Mutating a nanobody against an ArsR-type helix-turn-helix protein

The surface that the nanobody covered on its target, an HTH arsR-type domain-containing protein, ran from a largely hydrophobic helical patch, across an acidic loop, to strands bearing arginines and a glutamate. All structures and binding changes described here came from computational prediction, and none was measured in the lab.

Target sequence: MREDTKGCTFGVESQYVELAAEVFSLLADATRVRIVLALRDTELPVNALAEIVGKSPTAVSQHLAKLRWGRIVRARQEGNRVFYSLVDEHARTLVTQAVFQAQHAVDDHPAHHADDAHGAVDGSSPATEATTSTAADR

Starting nanobody sequence: QVQLQESGGGLVQPGGSLRLSCAASGSTDNINFMGWYRQVPGKERELVATISTRGNEYFADSARGRFTISRGNAKNTVYLQMNNLKPEDTAVYYCWSISVGLTIENTWGQGTQVTVSS

Co-folded model of the target and the binder:
């Protein structure tokens, strides 16, 4: 069976497709999105993250464990303290783009004030033309 | 938009003290934490201390027992009192804030140099 996709860096059968889906699964949670946003260009301990995202330290620790297992965050130990940060810019970029996409979806709702489309009801009827030519074929 | 103004850095002998100040201005209603990070050249910026609007404080282990952090009352100002300073405390100290509203936004100050030497 030939690969029909040409010019793509990653084809549909790439082993990285499954790994990419796992990354999206790890980020498909509002609390984990907030954690990634809070960790942009900084490091924070669990209890500060918990206060920022409005969840218990236990819940945030569980989210961080998932993110660390998926190599989205890393932990730095200093004495008795653990500080979390993003491994690299990729998770930050993905989350930021998802937030922008959600913003665009909300901002694209139509405005409902008087529109000139009320005049679009009247005009030459294109159904008359298309119907006669199309129907003649059968 | 939040802006941060730092002051209080300088040169001090080992065992001495300094007090850093940071004042936030602009869109300050949603600030959740303010605090201090420090950076030695060639190393990553590291947390020193932060304080939330609820008064919860978080310290790096290297600062515990020697540094205190506090907030001004009605002003969005944070202070870092640094006592018993050591040469390894020499760094650029950055004020930092995080705002939590419809979005989450980090803001950094310009940095102030702290130098501990004989």
């Amino acid at each position: 069976m030939r690969e029909d996709t040409k010019g793509c860096t990653f084809g549909v059968e790439s082993q990285y497709v499954e790994l990419a889906a796992e990354v999206f699964s790890l980020l498909a949670d509002a609390t984990r999105v907030r954690i990634v946003l809070a960790l942009r260009d900084t490091e924070l301990p669990v209890n500060a993250l918990a206060e920022i995202v409005g969840k218990s330290p236990t819940a945030v620790s569980q989210h961080l464990a998932k993110l660390r297992w998926g190599r989205i965050v890393r932990a730095r130990q200093e004495g008795n303290r653990v500080f979390y940060s993003l491994v690299d810019e990729h998770a930050r970029t993905l989350v930021t783009q998802a937030v922008f996409q959600a913003q665009h979806a909300v901002d694209d709702h139509p405005a409902h004030h008087a529109d000139d489309a009320h005049g679009a009801v009247d005009g030459s009827s294109p159904a008359t033309e298309a119907t006669t030519s199309t129907a003649a074929d059968r | 938009q939040v802006q941060l103004q730092e002051s209080g850095g300088g040169l001090v002998q080992p065992g001495g003290s300094l007090r850093l100040s940071c004042a936030a201005s602009g869109s300050t209603d949603n600030i959740n934490f303010m605090g201090w990070y420090r950076q030695v050249p060639g190393k990553e910026r590291e947390l020193v201390a932060t304080i939330s609007t609820r008064g919860n404080e978080y310290f790096a282990d290297s600062a515990r027992g020697r540094f205190t952090i506090s907030r001004g009352n009605a002003k969005n100002t944070v202070y870092l009192q640094m006592n018993n300073l050591k040469p390894e405390d020499t760094a650029v100290y950055y004020c930092w804030s995080i705002s939590v509203g419809l979005t989450i936004e980090n803001t950094w100050g310009q940095g102030t140099q702290v130098t501990v030497s004989s």

Residues were numbered sequentially along each chain, not by an antibody scheme. In the starting model, the binder's CDR1 and CDR3 lay against the helical patch around target Ala38 and Ile52, while CDR2 met target Pro45, Asn47, Ala48 and Glu51. The binder's framework reached the loop at target Thr42 and Glu43 and the strands at Arg74, Arg76 and Glu78. Each step mutated the running best, initially this design.

The first step was Y58L, at a CDR2 tyrosine that rested against target Pro45, Asn47 and Ala48. Relative to the running best, Y58L made the predicted interaction much weaker. The variant could not be placed reliably on the target, so its contacts were unknown. Leucine may have been a poor substitute for the flat ring and its hydroxyl.

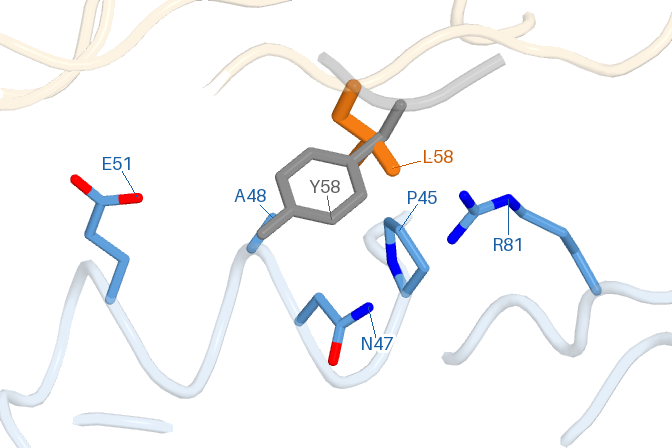
Y58L beside target Pro45, Asn47, Ala48 and Glu51, with the old side chain in gray, the new one in orange and target residues in blue. These views use one predicted model apiece and draw its polar contacts as dashes; only those that persist from model to model count as bonds in the text.

I104K changed a CDR3 isoleucine that lay against target Arg34, Leu37 and Ala38 and hydrogen-bonded through its backbone to target Arg40. The variant showed far poorer predicted binding. No trustworthy arrangement of the complex emerged. A positive charge was probably unwelcome on a nonpolar patch flanked by arginines.

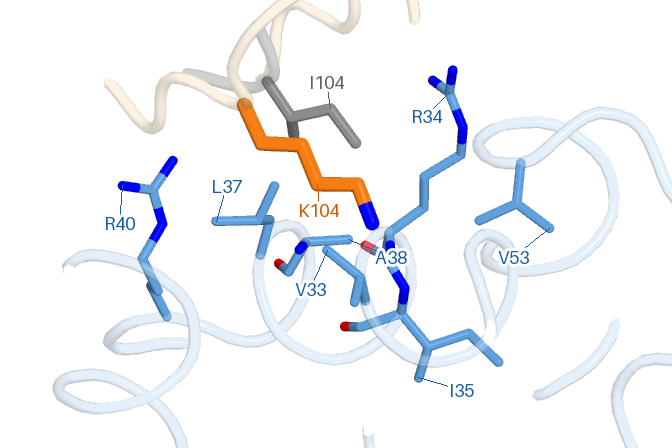
I104K laid onto the earlier design's pose, near target Arg34, Leu37, Ala38 and Arg40.

Y58W returned to the tyrosine over target Pro45, Asn47 and Ala48. Following this mutation, the modelled complex showed severely impaired binding. The binder's placement was again uncertain. Aromatic character alone seemed insufficient, perhaps because the indole was too bulky or lacked the hydroxyl.

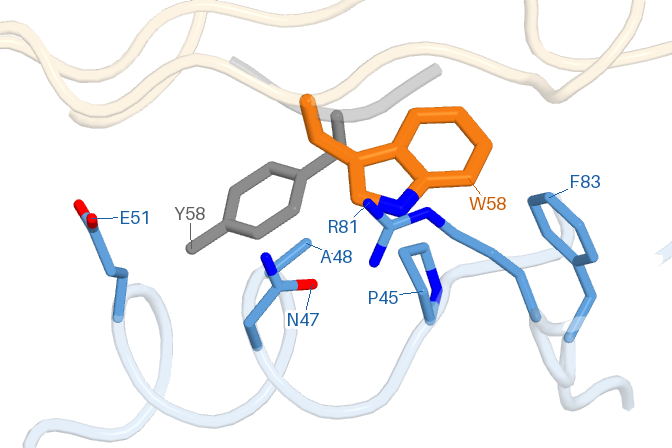
Y58W with target Pro45, Asn47, Ala48, Glu51, Arg81 and Phe83.

F59W enlarged a CDR2 phenylalanine that only grazed target Arg81 and Phe83. The predicted verdict was an improved binder, and F59W was carried forward. The tryptophan made equally little contact, but binder Asp61 gained a salt bridge to target Arg81. The benefit may therefore have been indirect, through the positioning of the neighboring segment.

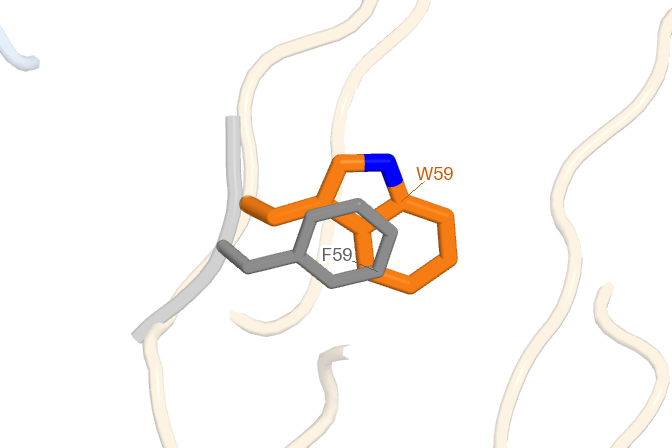
F59W, with no target residue close enough to be drawn.

L102V shortened a CDR3 leucine that had no consistent contact with the target. Relative to the running best, it made the computed interaction neither clearly stronger nor weaker, and it was not kept. Valine also found no lasting partner, which suggested that this side chain lay outside the interface.

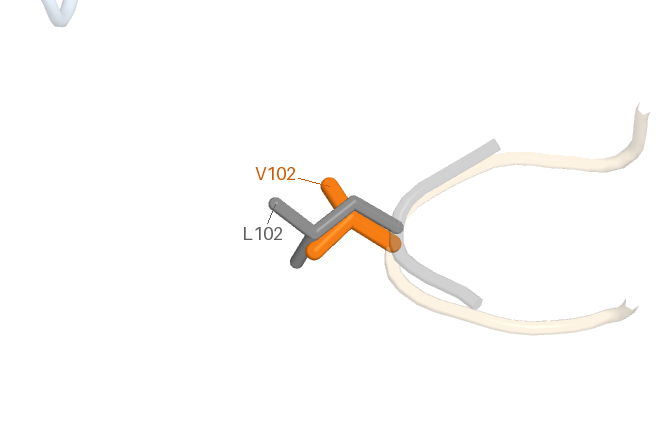
L102V, with no target residue near enough to appear.

N32L replaced a CDR1 asparagine that just brushed target Ile52. The variant showed essentially unchanged predicted binding and was set aside. Leucine settled against target Glu51 and Ile52, while binder Tyr37 lost its packing against target Thr42. The gain and the loss may have offset each other.

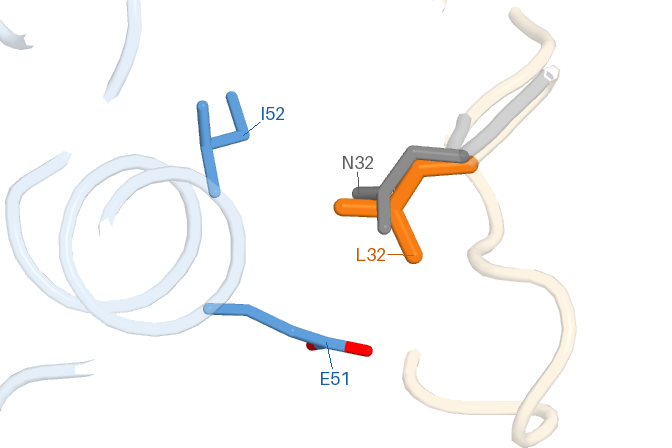
N32L beside target Glu51 and Ile52.

Y58S/W96I exchanged two aromatic residues at once. In the running best, binder Tyr58 covered target Pro45, Asn47 and Ala48 and hydrogen-bonded to Glu51 and the Asn47 backbone, while binder Trp96 in CDR3 leaned on target Leu44. Following the double mutation, the complex showed greatly impaired predicted binding. It had no dependable geometry to inspect. The two effects could not be separated, although the earlier replacements of Tyr58 made its loss a plausible contributor.

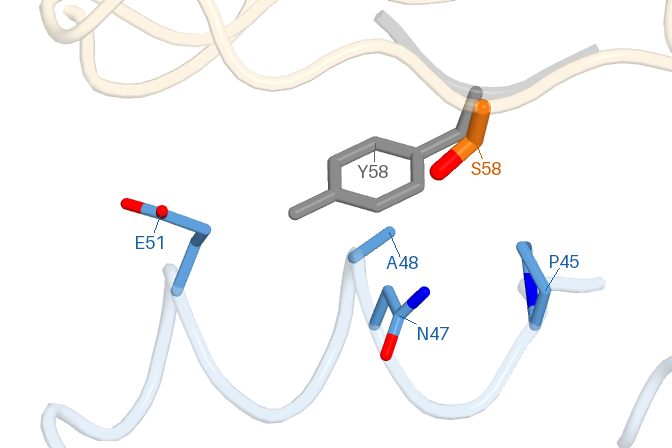
Y58S, from the Y58S/W96I pair, with target Pro45, Asn47, Ala48 and Glu51.

I104M put a flexible chain in place of the isoleucine on target Arg34, Leu37 and Ala38. The computed verdict was an impaired binder. Methionine kept those contacts and the backbone bond to target Arg40, and also reached target Ile52. Its longer reach possibly failed to make up for isoleucine's more rigid, branched shape.

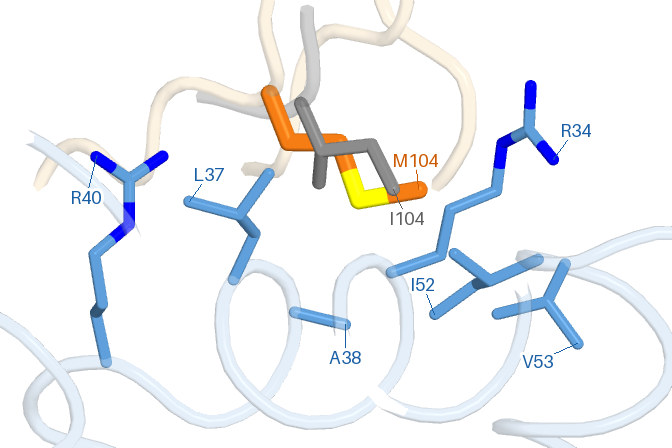
I104M among target Arg34, Leu37, Ala38, Arg40 and Ile52.

V100I lengthened a CDR3 valine that was in marginal contact with target Ile52. Relative to the running best, it made the predicted interaction weaker. The isoleucine now sat against Ile52, and binder Arg54 gained a salt bridge to target Glu51. These added contacts did not explain the decline.

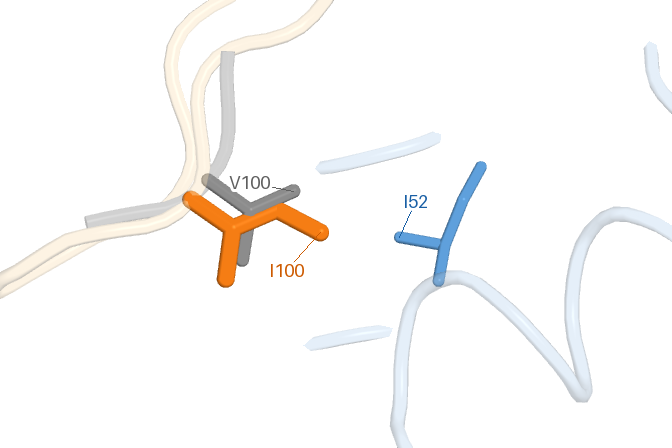
V100I next to target Ile52.

I104V trimmed a carbon from the isoleucine that met target Arg34, Leu37 and Ala38. The variant showed poorer modelled binding. Valine retained target Leu37, Ala38 and the backbone bond to Arg40, but no longer touched Arg34. It appeared too short to span the patch.

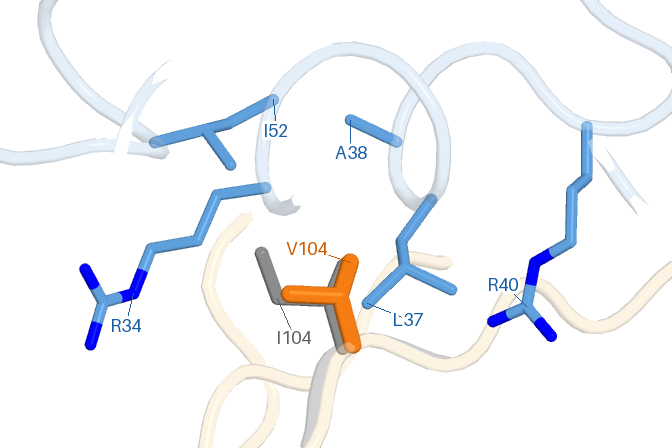
I104V with target Arg34, Leu37, Ala38, Arg40 and Ile52.

I98A cut back a CDR3 isoleucine that bridged target Ala38 and Ile52. Following this mutation, predicted binding was heavily impaired. Alanine made no persistent contact. Binder Ile104 traded target Leu37 for Ile52, and binder Glu46 lost its salt bridge to target Arg76. Removing this hydrophobic bulk probably left a gap that unsettled the wider interface.

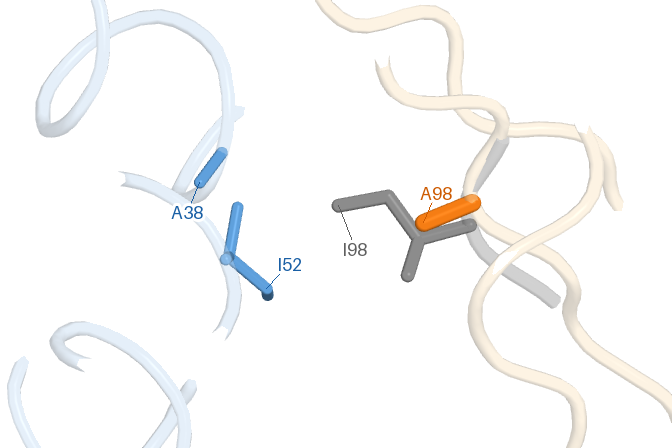
I98A beside target Ala38 and Ile52.

I98L swapped the same isoleucine, on target Ala38 and Ile52, for its isomer. The predicted verdict was an impaired binder. Leucine reached only Ile52, and binder Asn106 lost a hydrogen bond to the backbone of target Ala38. The drop was smaller than with alanine, suggesting that both bulk and the position of the branch mattered.

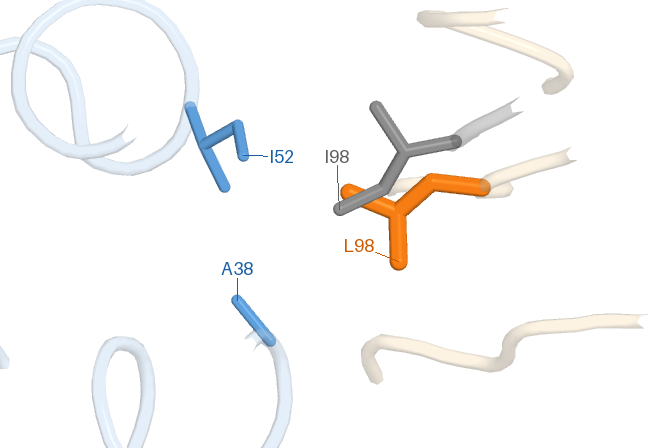
I98L beside target Ala38 and Ile52.

N32K/L102V replaced the asparagine that skimmed target Ile52 and the leucine that had no regular partner. Relative to the running best, the pair made the predicted interaction stronger, and both mutations were carried forward with F59W. Neither new residue touched the target consistently, so the contacts offered no explanation. L102V alone had been neutral, which pointed to the lysine, by itself or together with the valine. Longer-range attraction to acidic target residues such as Glu51 was one possibility.

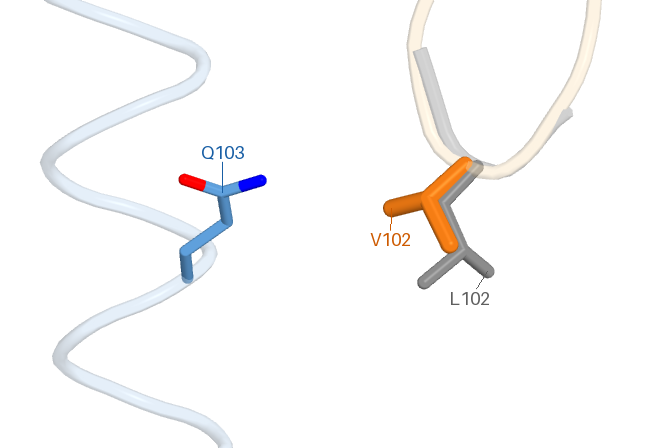
L102V, from the N32K/L102V pair, with target Gln103.

I104F introduced a ring where isoleucine met target Arg34, Leu37 and Ala38. The variant showed poorer computed binding. Phenylalanine covered those residues and target Ile52, but the backbone hydrogen bond to target Arg40 disappeared. The larger side chain may have pushed the loop out of position.

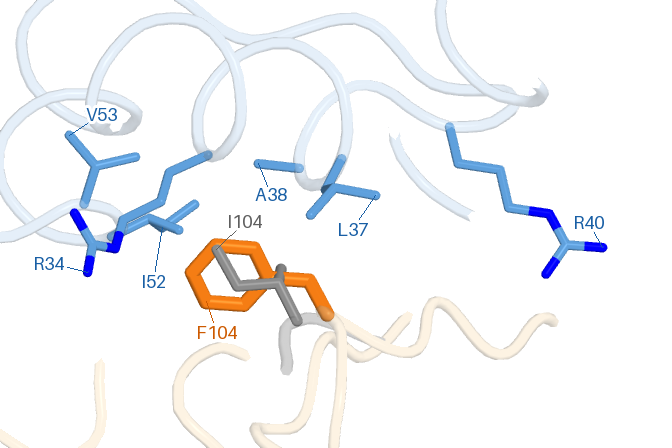
I104F among target Arg34, Leu37, Ala38, Arg40 and Ile52.

F33R placed a charge at a CDR1 phenylalanine that lay across target Ala48, Glu51 and Ile52. Following this mutation, the modelled complex showed sharply impaired binding. Arginine kept target Ala48 and formed a salt bridge with Glu51, which binder Lys32 now also touched, but it lost Ile52. Binder Asn56 and Tyr58 lost their hydrogen bonds to target Glu51, and binder Glu46 its salt bridge to target Arg76. The arginine likely displaced the glutamate's existing partners while giving up hydrophobic contact.

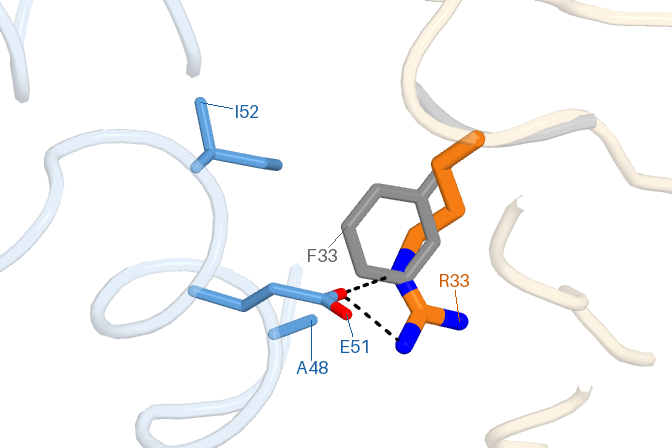
F33R with target Ala48, Glu51 and Ile52.

I104L moved the branch point of the isoleucine on target Arg34, Leu37 and Ala38. The computed verdict was an impaired binder. Leucine preserved those contacts and the backbone bond to target Arg40, so the contacts did not account for the loss. A subtler difference in shape may have been responsible.

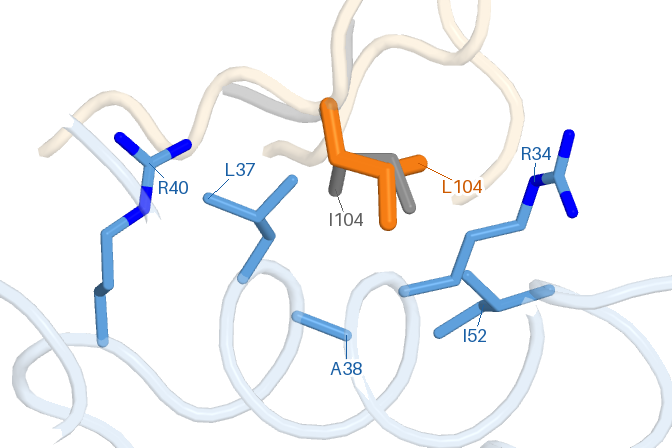
I104L with target Arg34, Leu37, Ala38, Arg40 and Ile52.

F33M replaced the ring over target Ala48, Glu51 and Ile52 with a flexible, nonpolar chain. Relative to the running best, it made the predicted interaction stronger, and it was kept. Methionine held the same partners, binder Lys32 came to rest against target Glu51 and Ile52, and binder Tyr58 lost contact with target Pro45. Unlike arginine, methionine left the hydrogen bonds to Glu51 intact, and it may have fitted the helix more closely than the rigid ring.

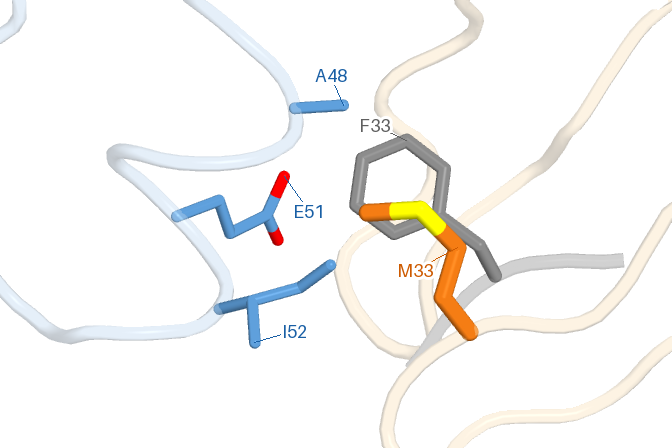
F33M with target Ala48, Glu51 and Ile52.

The best design overall was N32K/F33M/F59W/L102V. It was predicted to bind far better than the starting nanobody, and its interface was modelled with confidence.

Final sequence: QVQLQESGGGLVQPGGSLRLSCAASGSTDNIKMMGWYRQVPGKERELVATISTRGNEYWADSARGRFTISRGNAKNTVYLQMNNLKPEDTAVYYCWSISVGVTIENTWGQGTQVTVSS

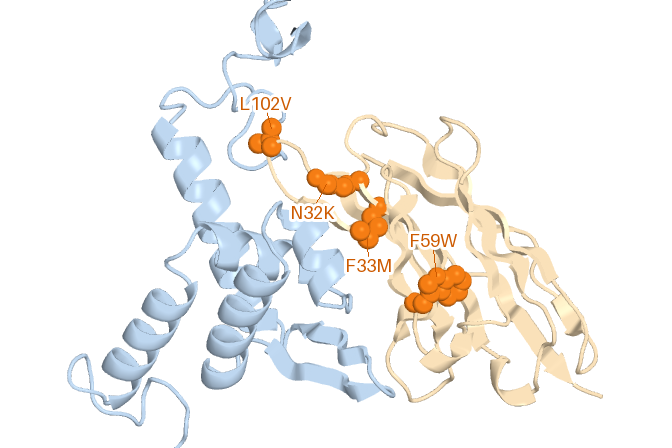
The whole final complex, with the target in pale blue, the binder in pale orange and the side chains that differ from the start as orange spheres.

Against this target, the predictions favored closely fitted nonpolar side chains on the helical patch: binder Ile104 on target Arg34, Leu37 and Ala38, binder Ile98 across target Ala38 and Ile52, and binder Met33 over target Ala48, Glu51 and Ile52. They also favored tyrosine at binder position 58, which joined Ser52 and Asn56 in hydrogen bonding to target Glu51. At the binder's periphery they preferred Trp59, and Lys32 in company with Val102. Binder Tyr37, Leu47 and Trp108 held the acidic loop, and binder Glu44, Glu46 and Asp61 paired with target Arg74, Arg76 and Arg81, although none of these framework residues was varied. The predictions disfavored positive charge at binder positions 33 and 104, every tested replacement of Tyr58, Ile98 or Ile104, however conservative, and enlarging Val100 to isoleucine.